# Redesigning a Minibinder for an Hpt Domain-Containing Protein

The target is an Hpt domain-containing protein from Terriglobus.

Target sequence: MTDALQASIAAIWQKSIPQTRERLAILQRAADDLANSRTIDPEQRAEALSIAHKLAGSLGMFGFNDATEHARAIELTLENDGLPQPERLEKHVAALTACMQPRLES

Starting binder, 70 residues: QEEEEEEEEEEEKIEKLKRLLEYNLQKLEKALERLLNPDDIDDDDYDEIGYEIRKLIRKIERAEELLRQA

Predicted complex (target, then binder):
Amino acid sequence: MTDALQASIAAIWQKSIPQTRERLAILQRAADDLANSRTIDPEQRAEALSIAHKLAGSLGMFGFNDATEHARAIELTLENDGLPQPERLEKHVAALTACMQPRLES
Amino acid sequence: QEEEEEEEEEEEKIEKLKRLLEYNLQKLEKALERLLNPDDIDDDDYDEIGYEIRKLIRKIERAEELLRQA
């Protein structure tokens, strides 16, 4: 990857950090609500699924492969027809958030 | 004279490569911004943007490789 390409990607990443934080907060709220209430609002579930799908598709382009794997796992957890497993959602949202902390602070 | 014409042709080739590189970097920036924003883009359109981004990266890398060889 060349200097010009890398600089352009880094600039876009910096602009995206507030939105990425907001997306992670939405995923965390979904995981918390599911864990606490043992239910999840269908619109909240659909929003979280869309966020996970978009993160899984985009984070690999920034080189964040560990985060991509967790975003994919979140997506798979939310795609099932039945109630998502609360422990799986919580686990992967926490791992995704932990993976992302160093990249969000740059 | 013939040598001077060859230098001018090479300079035009380099300039075209630089313009192509700039154009594709601008397109890449816009595509990445769309990929990262929560907007009206549905999941299928999101996947198409990802594919476009990968194609743009390959074009940029090829243009930069050719510029290094010049």
């Amino acid at each position: 990857m060349t200097d010009a390409l890398q600089a352009s990607i880094a600039a876009i990443w910096q602009k995206s950090i507030p939105q990425t934080r907001e997306r992670l907060a939405i995923l965390q709220r979904a995981a918390d609500d599911l864990a606490n209430s043992r239910t999840i609002d269908p619109e909240q579930r659909a929003e979280a699924l869309s966020i996970a799908h978009k993160l899984a598709g985009s984070l690999g382009m920034f080189g964040f492969n560990d985060a991509t794997e967790h975003a994919r796992a979140i997506e798979l957890t939310l795609e099932n027809d039945g109630l998502p497993q609360p422990e799986r959602l919580e686990k992967h949202v926490a791992a995704l958030t932990a993976c992302m902390q160093p990249r969000l602070e740059s | 004279q013939e040598e001077e014409e060859e230098e001018e042709e090479e300079e035009e080739k380099i300039e075209k490569l630089k313009r192509l590189l700039e154009y594709n970097l601008q397109k890449l920036e816009k595509a990445l911004e769309r990929l990262l924003n929560p907007d009206d883009i549905d999941d299928d359109d999101y996947d198409e943007i990802g594919y476009e981004i990968r194609k743009l990266i390959r074009k940029i890398e090829r243009a930069e490789e050719l510029l290094r060889q010049a």

Every structure and every outcome described here comes from computation; none has been measured in a laboratory.

## Trial 1: Glu29Asn/Asn37Thr/Asp43Leu

Trial 1 makes three mutations in the binder: Glu29Asn and Asn37Thr in its first helix, and Asp43Leu in its second. Together they are predicted to diminish binding, so the starting design remains the template. Two of the mutations remove a negative charge, while Asn37Thr exchanges one small polar side chain for another. The predicted complex is too uncertain, before and after, to say which target residues these positions meet. The contacts therefore offer no explanation, and no single mutation can be blamed.

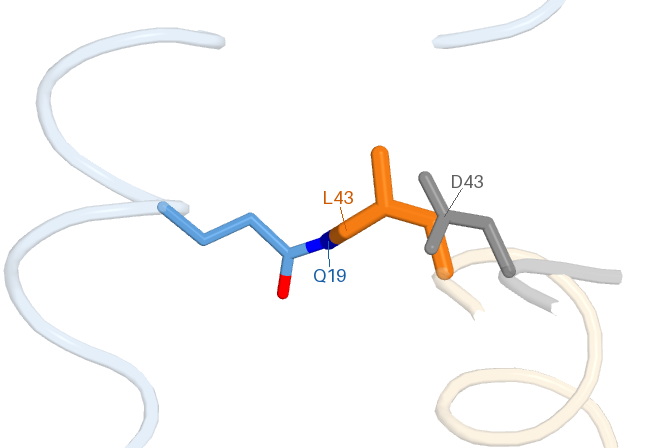
Asp43Leu on the binder, with the old side chain gray, the new one orange and target residue Gln19 blue; the old binder is laid onto the new pose. In every panel, a dashed line is a polar contact in that particular model; the text counts only contacts that most of the models share.

## Trial 2: Leu28Phe/Asp43Leu

Asp43Leu returns, now paired with Leu28Phe in the binder's first helix. Predicted binding is essentially unchanged, and the template stays as it was. Leu28Phe replaces one hydrophobic side chain with a larger, aromatic one; Asp43Leu again trades a charge for a greasy surface. With no reliable placement of either version on the target, it is unclear whether both mutations are neutral or whether one offsets the other.

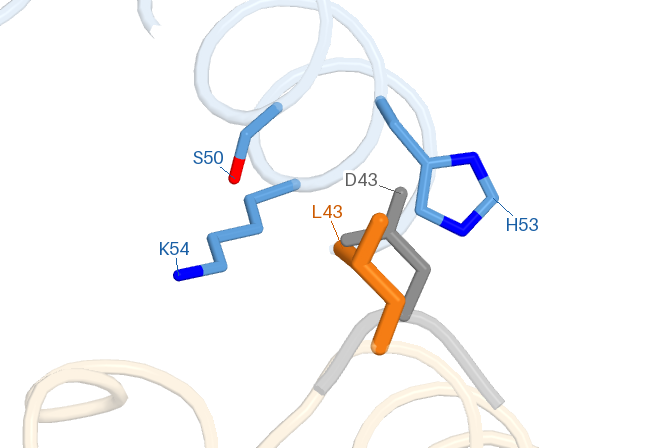
Asp43Leu on the binder, shown with target residues Ser50, His53 and Lys54.

## Trial 3: Pro38Leu/Ile60Pro

This trial removes a proline from the loop between the binder's helices (Pro38Leu) and puts one into the second helix (Ile60Pro). Predicted binding is reduced, and neither mutation is kept. Proline generally disrupts the interior of a helix, so Ile60Pro may harm the binder's own fold. That is an inference from general chemistry: the modelled contacts are too uncertain to test it, and Pro38Leu could contribute too.

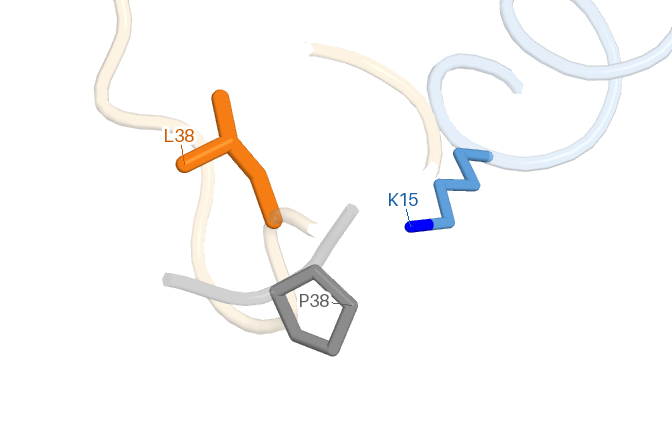
Pro38Leu on the binder, near target residue Lys15, with the old binder laid onto the new pose.

## Trial 4: Asp47Val/Ile53Leu

Both mutations lie in the binder's second helix. The pair is predicted to diminish binding, and the template is retained. Asp47Val replaces an acidic side chain with a hydrophobic one, whereas Ile53Leu only changes the shape of a hydrophobic one. The larger chemical change is at position 47, but without a dependable interface for either version, that does not show which mutation matters.

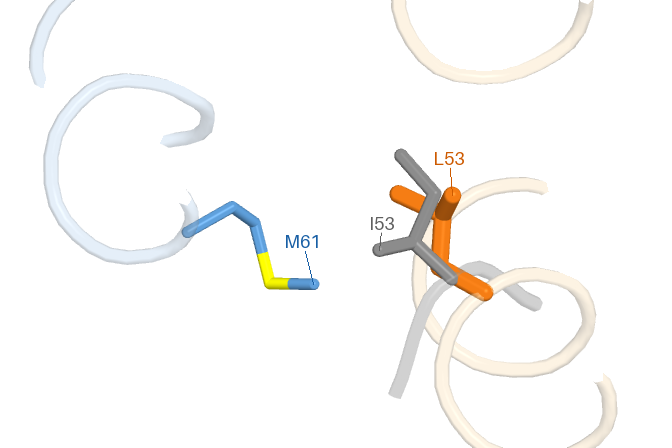
Ile53Leu on the binder, shown with target residue Met61.

## Trial 5: Glu29Phe/Asp47Asn

Here Glu29Phe places an aromatic ring in the first helix, and Asp47Asn neutralizes an acid in the second while keeping its size. Binding is again predicted to weaken, so the template does not change. Both mutations remove negative charge, which may be part of the problem, but the uncertain complexes show no particular contact being lost.

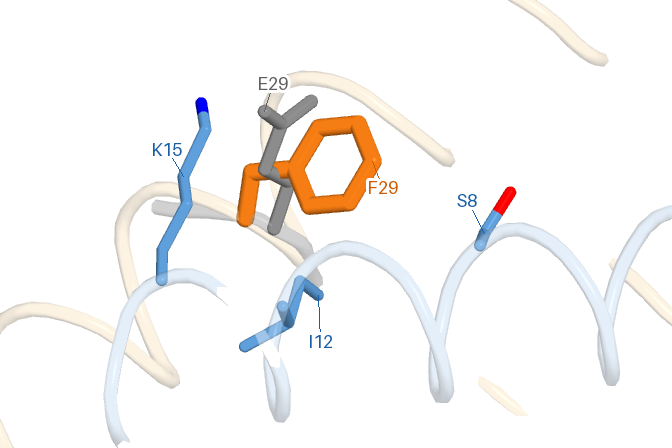
Glu29Phe on the binder, shown with target residues Ser8, Ile12 and Lys15.

## Trial 6: Leu25Val/Asp47Gln/Ile53Leu

Leu25Val trims a hydrophobic side chain in the first helix; Asp47Gln and Ile53Leu alter the second. The combination is predicted to reduce binding, and the template carries on unaltered. Position 47 again loses its charge, this time to a longer, neutral side chain. Since three positions change at once and their target contacts remain unresolved, the cause stays open.

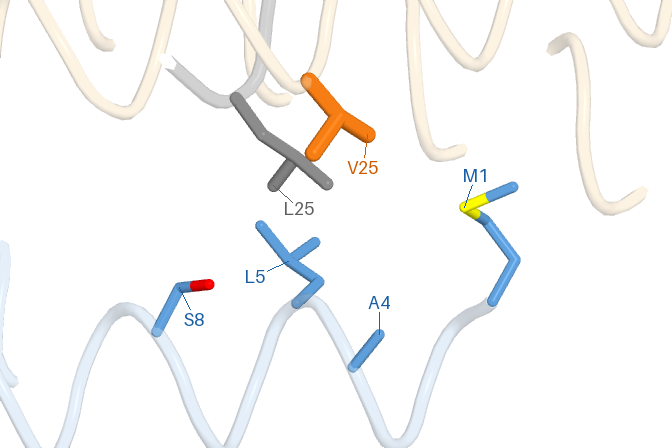
Leu25Val on the binder, shown with target residues Met1, Ala4, Leu5 and Ser8.

## Trial 7: Leu36Ala/Ile53Thr/Glu61Gln

Leu36Ala lies near the end of the first helix, while Ile53Thr and Glu61Gln are in the second. Together they are predicted to improve binding, and all three are carried into a new template.

The interface can now be read with some confidence. The backbone of Ala36 hydrogen-bonds to the target's Arg23, and its small side chain rests against Phe62. Thr53 packs against Met61, while Gln61 makes only faint contact with Met1 and Leu5. The smaller side chain at position 36 may let the helix sit closer to the target, but the old contacts are unknown and the three mutations are not separated.

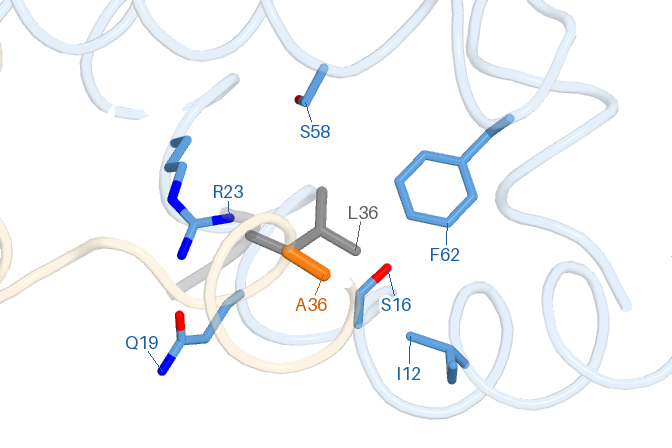
Leu36Ala on the binder, shown with target residues Ile12, Ser16, Gln19, Arg23, Ser58 and Phe62.

## Trial 8: Asn37Gln/Tyr46Gln/Arg54Lys

This trial changes Asn37 in the first helix and Tyr46 and Arg54 in the second. It is predicted to diminish binding, and the template from trial 7 stands.

In that template, Asn37 packs against the target's Gln19. Tyr46 packs on Lys54, and its side chain hydrogen-bonds to Lys54's backbone and to Ser58. The side chain of Arg54 hydrogen-bonds to the backbone of Gly57 and packs on Met61. The variant has no reliably placed interface in which to look for these contacts. Gln46 lacks tyrosine's aromatic ring, a plausible loss, though the other two mutations may share responsibility.

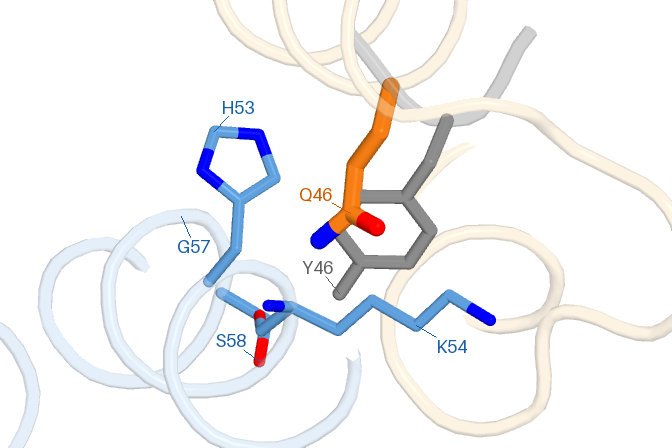
Tyr46Gln on the binder, shown with target residues His53, Lys54, Gly57 and Ser58.

## Trial 9: Asn37Thr/Pro38Asp

These neighboring mutations sit where the first helix runs into the loop. They are predicted to boost binding by a large margin, and both join the template.

Asn37 touched only Gln19 on the target; Thr37 packs against both Ser16 and Gln19. Pro38 had packed on Arg23 and Lys54, with a backbone hydrogen bond to Lys54, whereas Asp38 only grazes those two residues. Its negative charge may still suit their positive surroundings. Elsewhere, Glu29 now hydrogen-bonds to Ser8 and packs on it, and the backbone of Leu35 gains a hydrogen bond to Arg23. The gain belongs to the pair, since neither mutation is tested alone.

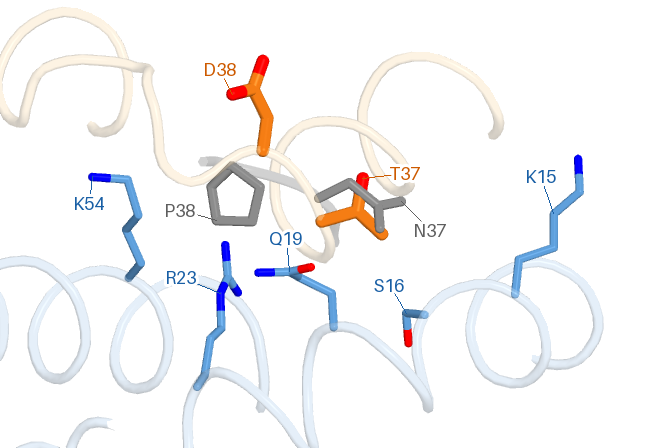
Asn37Thr/Pro38Asp on the binder, shown with target residues Lys15, Ser16, Gln19, Arg23 and Lys54.

## Trial 10: Glu29Asn/Gly50Leu

Glu29Asn shortens an acidic side chain in the first helix and removes its charge; Gly50Leu adds bulk to the second. Predicted binding falls sharply, and the template is kept.

Glu29 had hydrogen-bonded to the target's Ser8 and packed on Ser8 and Ile12, but Asn29 has only a slight contact with Leu5. Gly50 had lightly touched Met61; Leu50 packs on Met61 and Ser58. Because the binder also settles into a different pose, the added hydrophobic contact cannot be read as a simple gain. Leucine's bulk may help force the shift, though the two mutations are not separated.

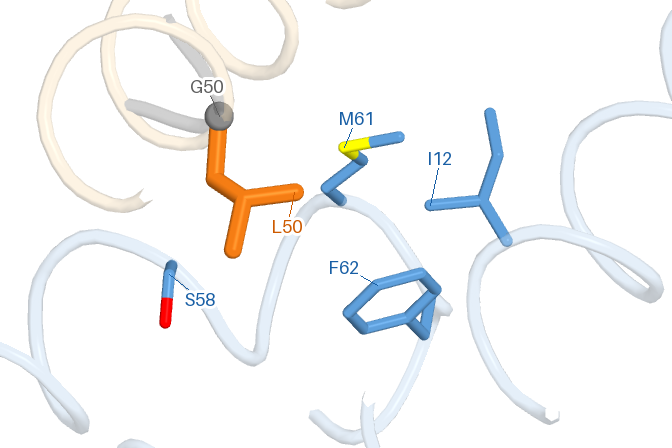
Gly50Leu on the binder, with target residues Ile12, Ser58, Met61 and Phe62 and the old binder laid onto the new pose.

## Trial 11: Asp39Val/Asp47Glu

Asp39Val changes the loop, and Asp47Glu lengthens an acid in the second helix. The pair is predicted to reduce binding severely, leaving the template in place.

Asp39 had formed a salt bridge with the target's Arg23, hydrogen-bonded to Gln19 and packed on Ile51. Val39 keeps only glancing contact with Gln19 and Lys54; uncharged, it cannot replace the salt bridge, a likely part of the loss. At position 47, the hydrogen bond to His53 gives way to packing alone. Contacts made by Leu35, Thr37 and Asp43 are also lost, so the damage is not confined to the mutated sites.

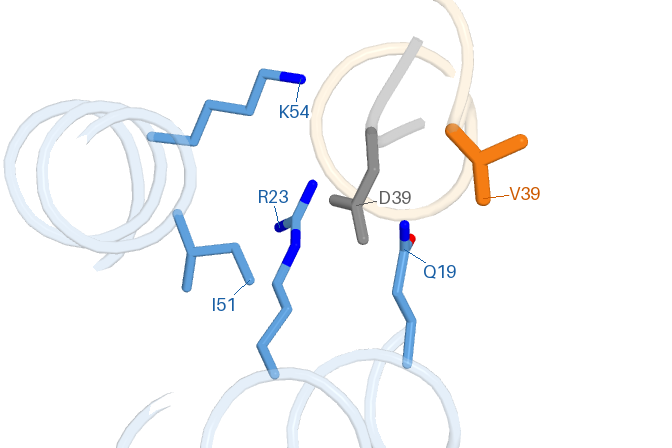
Asp39Val on the binder, shown with target residues Gln19, Arg23, Ile51 and Lys54.

## Trial 12: Thr37Asn/Arg54Trp

Thr37Asn restores the starting residue in the first helix, while Arg54Trp introduces a large aromatic side chain in the second. Binding is predicted to drop heavily, and the template survives.

Thr37 had packed against Ser16 and Gln19 on the target; Asn37 now has only marginal contact with Lys15. Arg54 had packed on Met61, and Trp54 reaches both Gly60 and Met61. The pose differs here as well, so the extra contact does not amount to a better fit. Tryptophan's size may contribute to the shift, but the pair leaves that unproven.

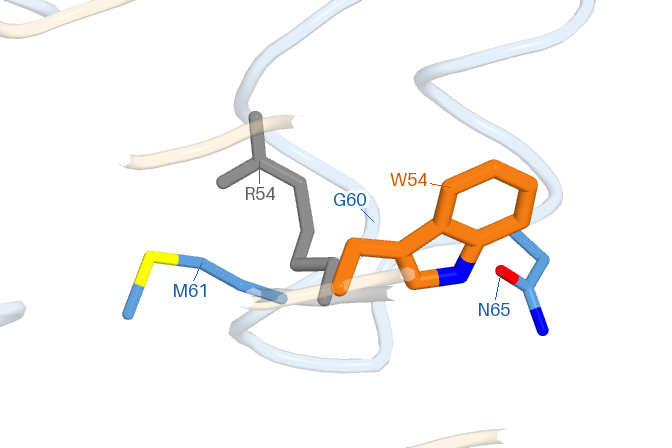
Arg54Trp on the binder, with target residues Gly60, Met61 and Asn65 and the old binder laid onto the new pose.

## Trial 13: Leu21His/Leu25Tyr/Asp43Ala

Two mutations fall in the first helix and one, Asp43Ala, in the second. The trio is predicted to weaken binding greatly, and none of it is adopted.

Position 21 has no lasting contact with the target in either version. Leu25 had packed on Ala4; Tyr25 packs on Leu5 and Ser8, and its side chain hydrogen-bonds to Leu5's backbone. Asp43 had formed a salt bridge with Lys54, hydrogen-bonded to Ser50 and packed on His53, while Ala43 barely meets His53. Losing that charged side chain plausibly outweighs the contacts gained by Tyr25, although the mutations are not tested separately.

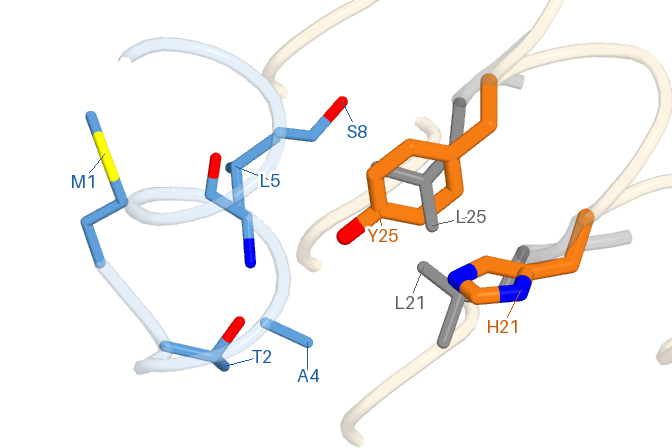
Leu21His/Leu25Tyr on the binder, shown with target residues Met1, Thr2, Ala4, Leu5 and Ser8.

## Trial 14: Ala36Tyr/Asp39Gln

Ala36Tyr adds a bulky ring near the end of the first helix, and Asp39Gln neutralizes the loop acid. Predicted binding is much reduced, so the template persists.

Before the change, Ala36 packed on the target's Phe62 and its backbone hydrogen-bonded to Arg23, while Asp39 held its salt bridge with Arg23 and its contacts with Gln19 and Ile51. No dependable interface is predicted afterward. Tyrosine may be too large for the space alanine occupies, but glutamine also gives up the charge that pairs with Arg23.

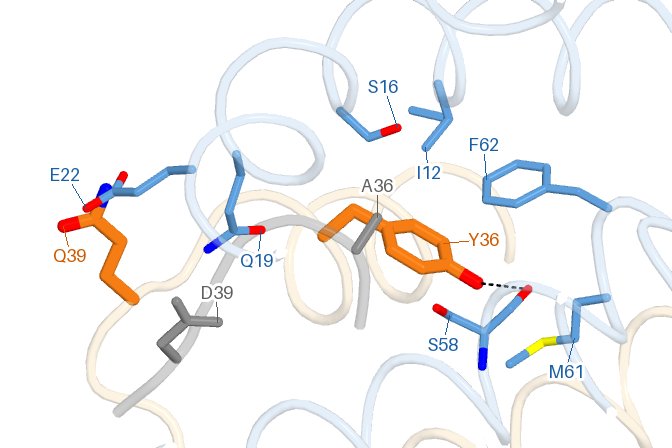
Ala36Tyr/Asp39Gln on the binder, shown with target residues Ile12, Ser16, Gln19, Glu22, Ser58, Met61 and Phe62.

## Trial 15: Leu35Gln/Asp43His/Glu64Trp

Leu35Gln alters the first helix; Asp43His and Glu64Trp alter the second. Together they are predicted to diminish binding dramatically, and the template is unchanged.

Leu35 had packed on the target's Met61 while its backbone hydrogen-bonded to Arg23. Asp43 had engaged Ser50, His53 and Lys54, and Glu64 had packed on Thr2. The variant's placement is too uncertain to trace what replaces these contacts. Histidine cannot supply aspartate's negative charge to Lys54, a likely weakness, but the other mutations may matter as well.

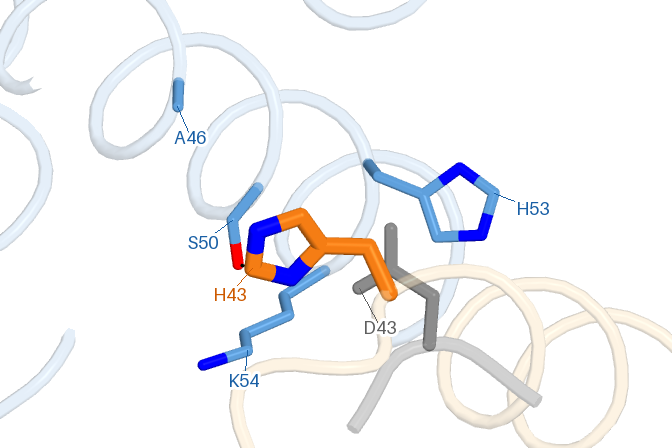
Asp43His on the binder, shown with target residues Ala46, Ser50, His53 and Lys54.

## Trial 16: Leu25Met/Glu29Met

Both mutations put methionine in the first helix. The result is a predicted loss of binding, and neither is carried forward.

Leu25 had packed on the target's Ala4, whereas Met25 packs on Leu5. Met29 preserves Glu29's packing against Ser8 and Ile12 but loses the hydrogen bond to Ser8. Gln61, unmutated, also loses its packing on Leu5. Methionine's nonpolar side chain cannot replace glutamate's polar interaction, which may account for part of the decline.

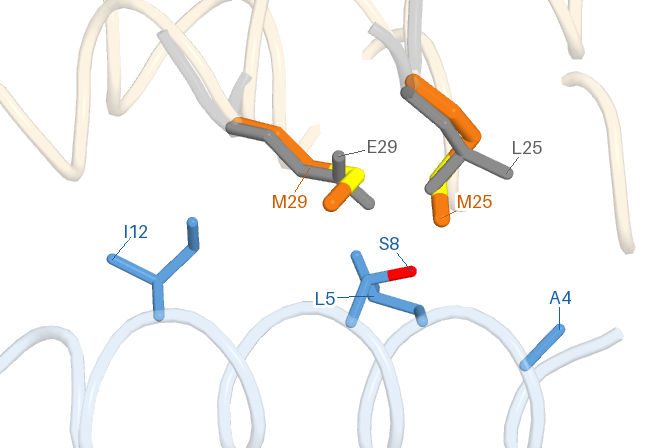
Leu25Met/Glu29Met on the binder, shown with target residues Ala4, Leu5, Ser8 and Ile12.

## The final design

The overall best is the trial 9 design, which carries Leu36Ala, Asn37Thr, Pro38Asp, Ile53Thr and Glu61Gln. Its predicted binding is far better than that of the starting design, and its modelled interface is confident.

Final binder sequence: QEEEEEEEEEEEKIEKLKRLLEYNLQKLEKALERLATDDDIDDDDYDEIGYETRKLIRKIQRAEELLRQA

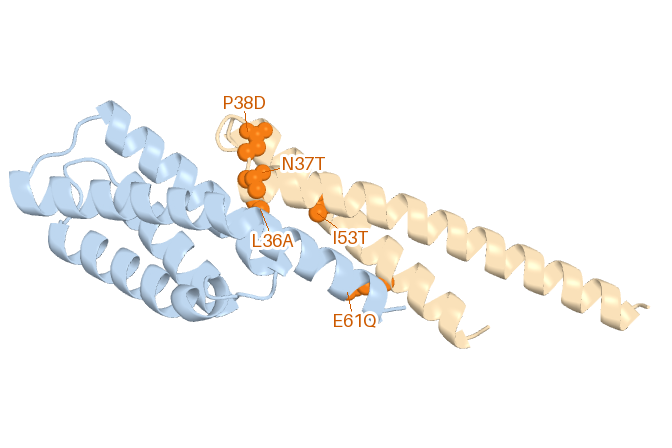
The whole final complex, with the target pale blue, the binder pale orange and the side chains that differ from the start shown as orange spheres.

## What this target wants from a binder

The predictions favor an acidic patch on the binder facing Arg23, His53 and Lys54 of the target. Asp39 pairs with Arg23, Asp43 with Lys54, and Asp47 hydrogen-bonds to His53. Keeping all three is the safer choice: no replacement tried at these positions improves predicted binding, though every one was tested alongside other mutations. Asp43Leu was roughly neutral in one early pair, so the case for Asp43 rests mainly on the later, confident interface.

Along the first helix, the favored pattern is hydrophobic with selected polar contacts. Leu32 packs on Ile9, Ile12, Met61 and Phe62, and Leu35 on Met61. Leu25 sits by Ala4, and valine, tyrosine and methionine there all appear in weaker combinations. Glu29 both packs and hydrogen-bonds near Ser8; asparagine, phenylalanine and methionine fare no better in its place.

Where that helix ends, small side chains look best: Ala36 beside Phe62, and Thr37 against Ser16 and Gln19. Thr37 is not sufficient alone, since it also appears in the weaker first trial. Asp38 belongs to the successful pair, but its own share is unknown.

On the second helix, Tyr46 should keep its aromatic ring and hydrogen-bonding ability to engage Lys54 and Ser58, and Arg54 is worth retaining beside Met61. Avoid proline within this helix, and treat added bulk at positions 50 and 54 with caution: both large replacements come with a changed pose and a steep predicted loss. More contact at one residue does not guarantee a better predicted complex.